# Side-chain swaps in a nanobody against an organic solvent tolerance-like domain

The target was an organic solvent tolerance-like N-terminal domain-containing protein from Rhodobacterales, possibly a single domain of it. The site was a surface of β-strands and adjoining loops, mixing hydrophobic and charged side chains.

Target sequence: MRHYILQSILTIAALAMGPSYAQNTGIALSPIEIDGSESVEVTADNLTVEQNTNSATFEGDAKVVQGELILSAKKITVQYNAEQSAIESVTATTNVMFSNGTEIAEAQSGIYKVSDGTLELSEDVVLIQGINTISGDILHLNLKTSRGKMTGNVKTVFLPKTDQ

Starting nanobody: EVQLLESGGGEVQPGGSLRLSCAASGFTLSDYLLSWYRQAPGKQREWVSTISRQGFTFYAESVKGRFTISRDNAKNTLYLQMSSLRAEDTAVYYCAAVSLKKKSRDIPKYWGQGTLVTVKP

A model of the two together, with the target as the first chain:
Amino acid sequence: MRHYILQSILTIAALAMGPSYAQNTGIALSPIEIDGSESVEVTADNLTVEQNTNSATFEGDAKVVQGELILSAKKITVQYNAEQSAIESVTATTNVMFSNGTEIAEAQSGIYKVSDGTLELSEDVVLIQGINTISGDILHLNLKTSRGKMTGNVKTVFLPKTDQ
Amino acid sequence: EVQLLESGGGEVQPGGSLRLSCAASGFTLSDYLLSWYRQAPGKQREWVSTISRQGFTFYAESVKGRFTISRDNAKNTLYLQMSSLRAEDTAVYYCAAVSLKKKSRDIPKYWGQGTLVTVKP
Repeated sequence: MRHYILQSILTIAALAMGPSYAQNTGIALSPIEIDGSESVEVTADNLTVEQNTNSATFEGDAKVVQGELILSAKKITVQYNAEQSAIESVTATTNVMFSNGTEIAEAQSGIYKVSDGTLELSEDVVLIQGINTISGDILHLNLKTSRGKMTGNVKTVFLPKTDQ
Repeated sequence: EVQLLESGGGEVQPGGSLRLSCAASGFTLSDYLLSWYRQAPGKQREWVSTISRQGFTFYAESVKGRFTISRDNAKNTLYLQMSSLRAEDTAVYYCAAVSLKKKSRDIPKYWGQGTLVTVKP
């Protein structure tokens, strides 16, 4: 029993091969529904637009909400492509929090790459998923597939089950 | 000597209110993600609410609008204000703290002994 538990901890990296959960270090999130018809609400203390770099920076309790998706940080910078027709990336700096309404992640830095649909959180990363808590150096999330991967000094904590 | 101690449970009528407290000793709550869980008789433990290190709050759907999680770092205490209580809220409530410090060899998961909330007609 204890030998099996230790193997399960050590095999976090092989998550997608089991019954619907993991491949290597995969983490299955609640389905993330990005609905283009839902409004995006952005709040911050200040907004600065820099046309020379095609960017917009939200500073001071910056928060982006779309449906149940929340991204917040002290600073959020949106980078547009050269044509200013699409967002290329979103960078969050300092006291970063991400949630899909069910899972909660915290970090000190984050970058969302729009074309890939990937969010990478780094520096003191913690993910809370129901009764499970996972920490590490970098959390890689794919928002299109609702899959994640934690890398670097990975630790997992579970609440005890009622059966022993 | 690390301890979490829940208090504030008891019997209450439907629609009533209770405030649960979770006092920490032997460590400082400000470095932790803090959560409440509950377990009704014969049921599995379920997540109730979480407050992040930065103070963002999250709630299970069954308690949204009725429960408020908060923390007082100066008193080293986590709270759960429960209102509009229903029979299905009857459970033993547990608080939990998860360490985020890189130096820790273990991710401490601290939890208390629980406090019973009973909602009776």

All structures and binding effects described here came from computation, and none was measured. Residues are numbered sequentially along each chain, without an antibody scheme.

At the start, the nanobody's CDR2 lay over target M97, I104 and E106, CDR1 reached target I128, and CDR3 ran from target D124 toward V157. The framework met the target loop at G130 and I131. Each mutant was built on the template, meaning the best design so far, initially the starting nanobody.

## F56->T

Binder F56, in CDR2, rested against target S72 and M97. With threonine swapped in, the template was predicted to remain the better binder. The mutant could not be placed reliably, but a small polar side chain probably could not cover the methionine as the ring had.

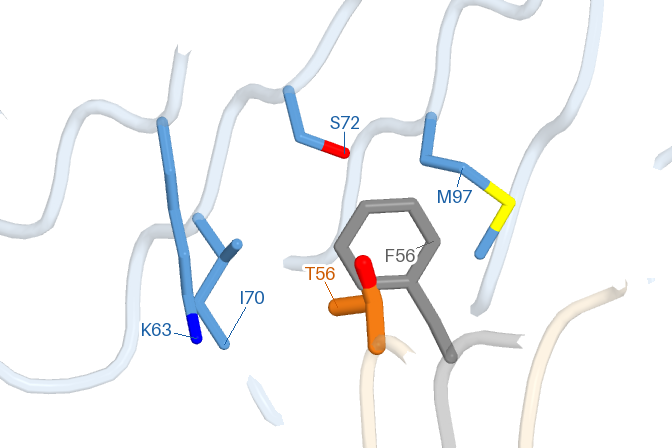
F56->T beside target K63, I70, S72 and M97, with the old side chain gray, the new one orange and target residues blue. Only one of the repeated predictions is pictured each time, with dashes for its possible hydrogen bonds; only those that persist from model to model count as bonds in the text.

## Q54->R

Binder Q54, also in CDR2, only grazed target N95, V96 and E106. With arginine in place, predicted binding was weaker than the template's. No dependable pose emerged, and the glutamine's faint contacts did not explain the loss.

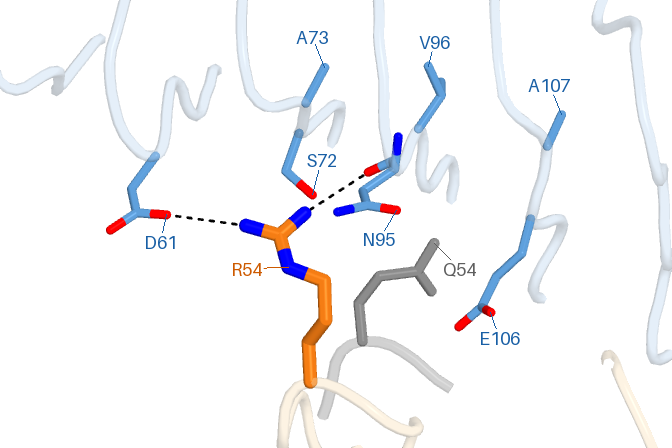
Q54->R near target S72, N95, V96 and E106.

## L33->I

Binder L33, in CDR1, sat against target E106, V126 and I128. The computed expectation was that isoleucine strengthened binding, and this mutant became the template.

I33 kept target E106 and I128 but gave up V126. Elsewhere, binder R53 settled against target E106, binder F58 reached target G101, and binder Q39 hydrogen-bonded to target T162. Isoleucine branches closer to the backbone than leucine, a shape that may have seated the surrounding interface better.

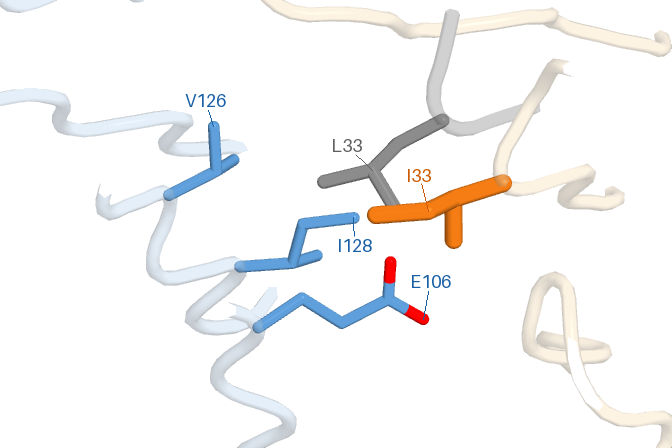
L33->I with target E106, V126 and I128.

## S52->F, R53->G, L100->T and I107->Q

In CDR2, binder S52 brushed target M97 and E106, while binder R53 held that glutamate through a salt bridge and a backbone hydrogen bond. In CDR3, binder L100 touched target D124 and V126, and binder I107 lay across target T133, S135, K155 and V157.

This mutant's binding was computed to be far weaker than the template's, and it had no trustworthy pose. Removing the charge at 53 and making hydrophobic contact residues polar were plausible costs, though no swap could be blamed individually.

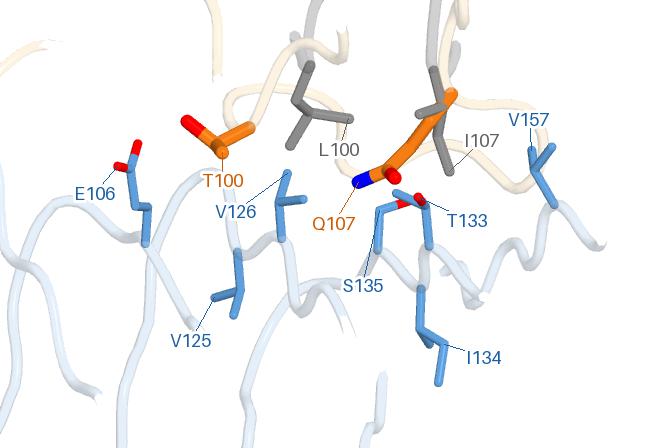
L100->T and I107->Q, laid onto the earlier design's pose, near target V126, T133, S135 and V157.

## R105->H

Binder R105, in CDR3, leaned on target N153. Predicted binding after the swap to histidine was about the same, so the template was kept. H105 only skimmed target K155, suggesting that the arginine's contact had contributed little.

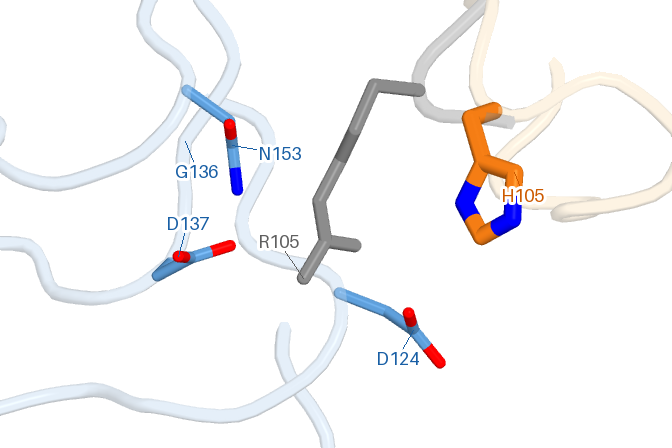
R105->H near target D124, G136, D137 and N153.

## L100->V, K102->P, S104->T and R105->H

Within CDR3, binder L100 contacted target D124 and V126, binder K102 grazed target D124, binder S104 had no lasting partner, and binder R105 touched target N153. When it came to these swaps together, modelled binding got better, and all were carried into the template.

Binder V100 now met target E106, while binder P102 covered target D124, V126 and S135. Binder T104 stayed free, and H105 just reached target K155. Binder Y37 gained packing with target G130, and binder I107 lost it with target K155. Proline restricts the backbone and may have steadied the loop, but the gain could only be assigned to the set.

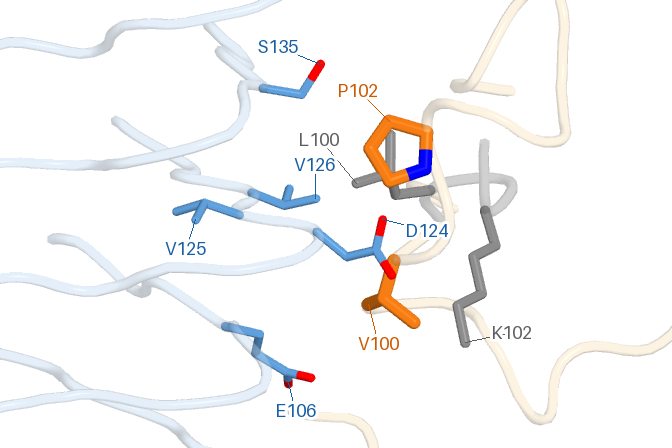
L100->V and K102->P with target E106, D124, V126 and S135.

## I33->L

Binder I33 lay against target E106 and I128. With leucine restored, the template was predicted to be the better binder, and isoleucine stayed.

L33 touched the same residues, yet binder Y37 lost its packing against target G130, and binder F56 and F58 both left target I70. This supported the idea that shape at 33 influenced how the whole nanobody sat.

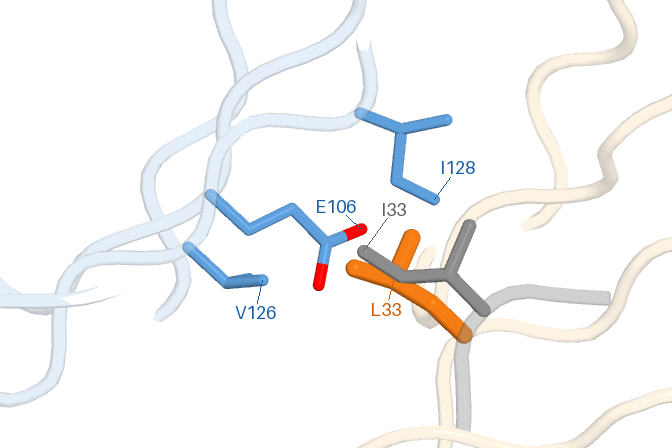
I33->L with target E106, V126 and I128.

## R53->K, F56->M, F58->Y and D106->S

Binder R53 paired with target E106 and hydrogen-bonded to target N95. Binder F56 covered target K63, I70, S72 and M97, and binder F58 covered target I70, M97, S99, G101 and I104. Binder D106, in CDR3, lightly touched target K155.

With these swaps in place, predicted binding was far weaker than the template's, and no reliable pose was found. Altering both rings over a largely hydrophobic patch seemed a likely cause, since methionine is more flexible and tyrosine adds a hydroxyl that needs a partner. Their effects were not separated from the other swaps.

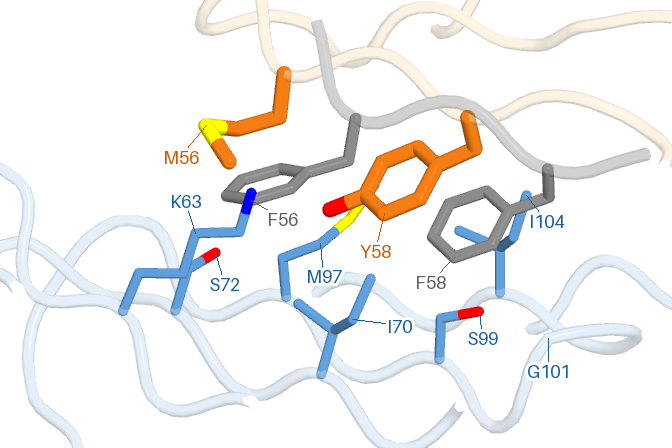
F58->Y and F56->M near target I70, M97, S99 and I104.

## I33->L, R53->K, P102->E and K103->R

Binder I33 contacted target E106 and I128, and binder R53 engaged target N95 and E106. In CDR3, P102 rested on target D124, V126 and S135, while binder K103 formed a salt bridge with target D137. The prediction was that these swaps greatly weakened binding, so none was kept.

L33 retained its neighbours and K53 still paired with target E106, but binder R103 had no steady partner. Binder E102 put a negative charge beside target D124. Binder Y37, V98 and K109 also lost contacts with target G130, I128 and I131, respectively. Repulsion between the acids may have added to the cost already seen for leucine.

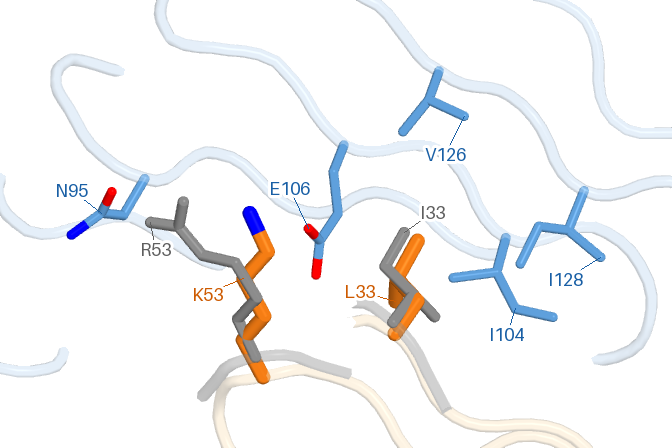
I33->L and R53->K near target N95, E106, V126 and I128.

## D31->S

Binder D31, in CDR1, made no persistent contact with the target. The serine mutant's computed binding was on par with that of the template, which was retained.

S31 was equally unengaged, which probably explained the tolerance. Backbone hydrogen bonds appeared between CDR3 and target D124, S135 and K155, while binder R53 lost packing against target E106, with no net benefit.

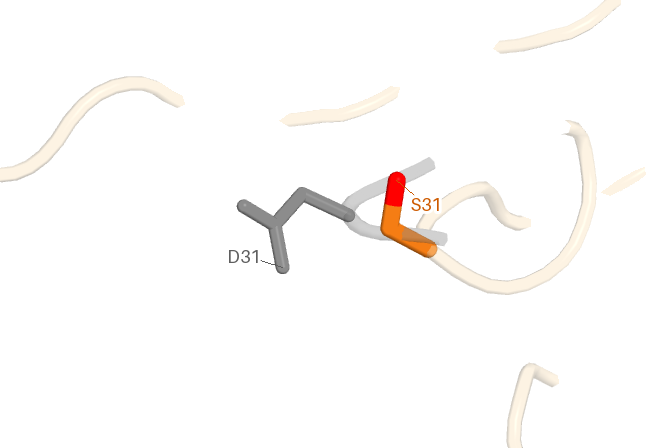
D31->S, with no target residue close enough to be drawn.

## P108->Y

Binder P108, in CDR3, had no stable contact with the target. Binding after the swap to tyrosine was predicted to be stronger, and this mutant became the template.

Y108 made no steady contact either. However, binder V100 reached target S135, and binder K103 and T104 gained backbone hydrogen bonds to target D124 and N153, respectively, while binder V98 left target I128. Releasing the proline's constraint may have let CDR3 fit the strands better. Similar bonds had accompanied D31->S without a gain, so they were at most a partial explanation.

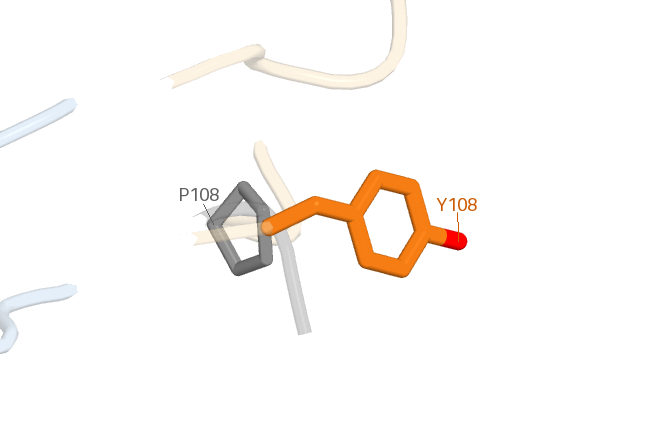
P108->Y, with the old binder laid onto the new pose and no target residue near enough to be drawn.

## R53->K

Binder R53 made a salt bridge and a backbone hydrogen bond with target E106. As for lysine on its own, predicted binding stayed about where it was, and the template kept arginine.

K53 preserved both interactions and packed against the glutamate, although binder Q54 lost its bond to target S72 and binder F56 left target I70. Either positive side chain apparently served, making this swap an unlikely sole cause of the earlier combined losses.

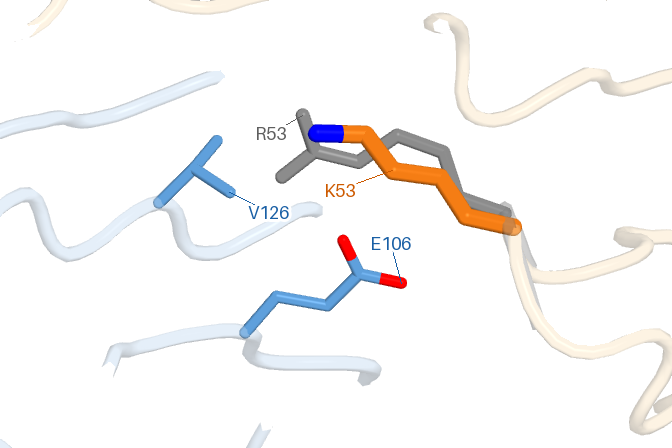
R53->K with target E106 and V126.

## I33->R, T104->Q, H105->T and I107->E

Binder I33 touched target E106 and I128, and binder T104 made backbone hydrogen bonds with target N153 and K155. Binder H105 now lay along target S135, G136 and D137, hydrogen-bonding to target S135, D137 and N153. Binder I107 spanned target T133 to S135 and K155 to V157.

Set against this mutant, the template was predicted to be by far the better binder. The mutant's pose was unresolved. Burying charges at 33 and 107 could have been costly, as could losing the histidine's interactions, but these effects were not isolated.

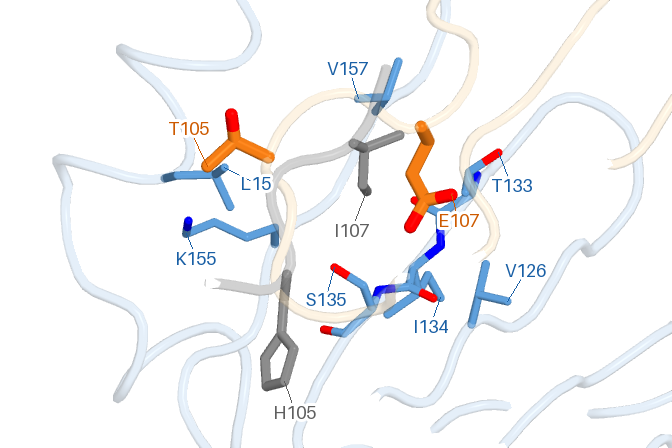
H105->T and I107->E, laid onto the earlier design's pose, near target T133, S135, K155 and V157.

## S52->H

Binder S52 made only glancing contact with target M97 and E106. With histidine in place, modelled binding was about the same, and the template stood.

H52 packed against both residues and hydrogen-bonded to the glutamate. Meanwhile, binder R53 lost its backbone bond to that glutamate and binder V100 left target S135, so the gains and losses may have cancelled.

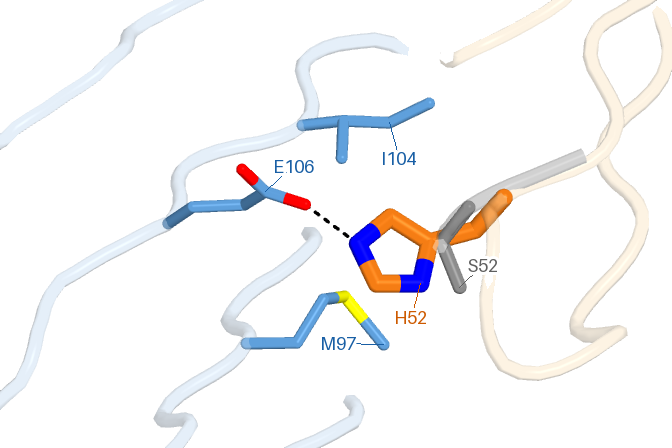
S52->H with target M97, I104 and E106.

## T50->I

Binder T50, in CDR2, rested on target I104. The expectation from the model was that isoleucine left binding essentially unchanged, and it was not adopted.

I50 reached target I128 as well as I104, and binder V98 regained target I128. The contacts did not explain why this extra hydrophobic packing brought no advantage.

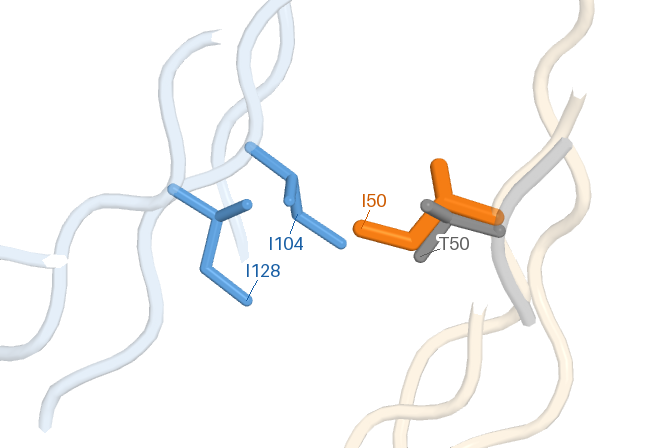
T50->I with target I104 and I128.

## T104->S

Binder T104 formed backbone hydrogen bonds with target N153 and K155. The serine mutant's predicted binding was on par with the template's, so threonine remained. S104 made the same bonds, suggesting that the main chain mattered here more than threonine's methyl group.

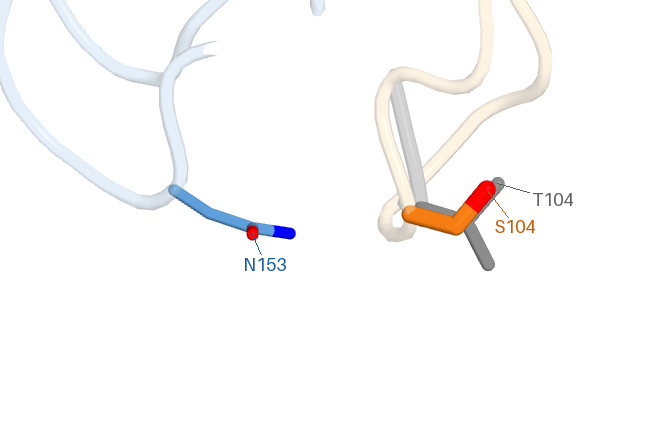
T104->S beside target N153.

## Q54->E, F56->T, P102->K and K109->D

Binder Q54 hydrogen-bonded to target S72 and the N95 backbone, and binder F56 covered target K63, I70, S72 and M97. Binder P102 by now only brushed target D124. Binder K109, in CDR3, hydrogen-bonded to target T133 and the I131 backbone. With this combination, predicted binding got worse, and the template was kept.

Binder E54 still touched target N95 but lost the hydrogen bonds, and binder K102 lay against target D124. Binder T56 and D109 scarcely reached target S72 and V157, respectively. Contacts with target E106 and D124 were lost elsewhere, despite new packing on target M97, I104 and N153. F56->T had been unfavorable alone and probably contributed, while the other swaps' shares remained unknown.

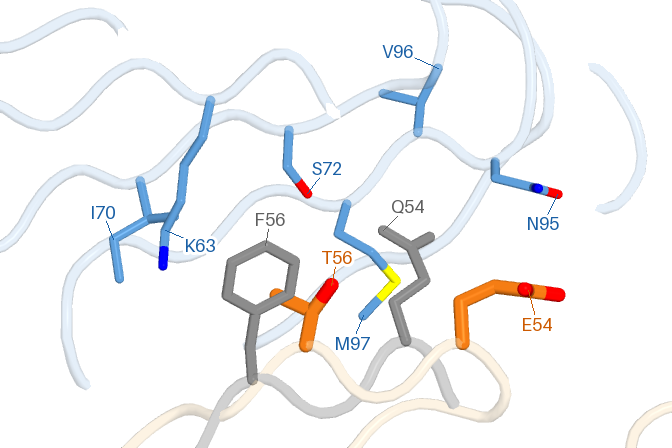
Q54->E and F56->T near target I70, S72, N95 and M97.

## The final design and what the target wanted

The best design overall was the template established by P108->Y, which also carried L33->I, L100->V, K102->P, S104->T and R105->H. It was predicted to bind far better than the starting nanobody, with a confidently modelled interface.

Final sequence: EVQLLESGGGEVQPGGSLRLSCAASGFTLSDYILSWYRQAPGKQREWVSTISRQGFTFYAESVKGRFTISRDNAKNTLYLQMSSLRAEDTAVYYCAAVSVKPKTHDIYKYWGQGTLVTVKP

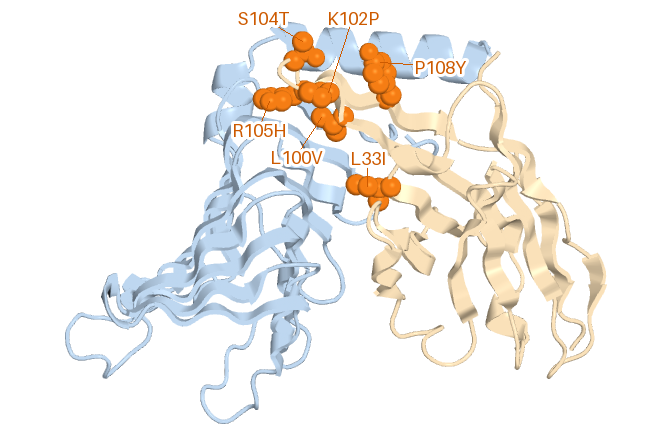
The whole final complex, with the target pale blue, the binder pale orange and side chains that differ from the start as orange spheres.

The predictions favored hydrophobic cover across the target's strands: phenylalanines at binder 56 and 58 over target I70 and M97, isoleucine rather than leucine at binder 33 against target I128, and isoleucine at binder 107 by target T133 and V157. Of these, only 33 and 56 were tested alone. Target E106 was suited by a positive partner at binder 53, either arginine or lysine.

In CDR3, the predictions favored V100, P102, T104 and H105 as a set, with serine also acceptable at 104, and tyrosine over proline at 108. That loop hydrogen-bonded to the target through its backbone and through binder H105 and K109. The swaps tried at binder 31, 50 and 52 were tolerated without benefit.

The predictions argued against threonine at binder 56 and arginine at 54. On the less direct evidence of combined swaps, they also argued against removing the charge at binder 53, putting charged or polar side chains at 33 or 107, and placing an acid at 102 beside target D124.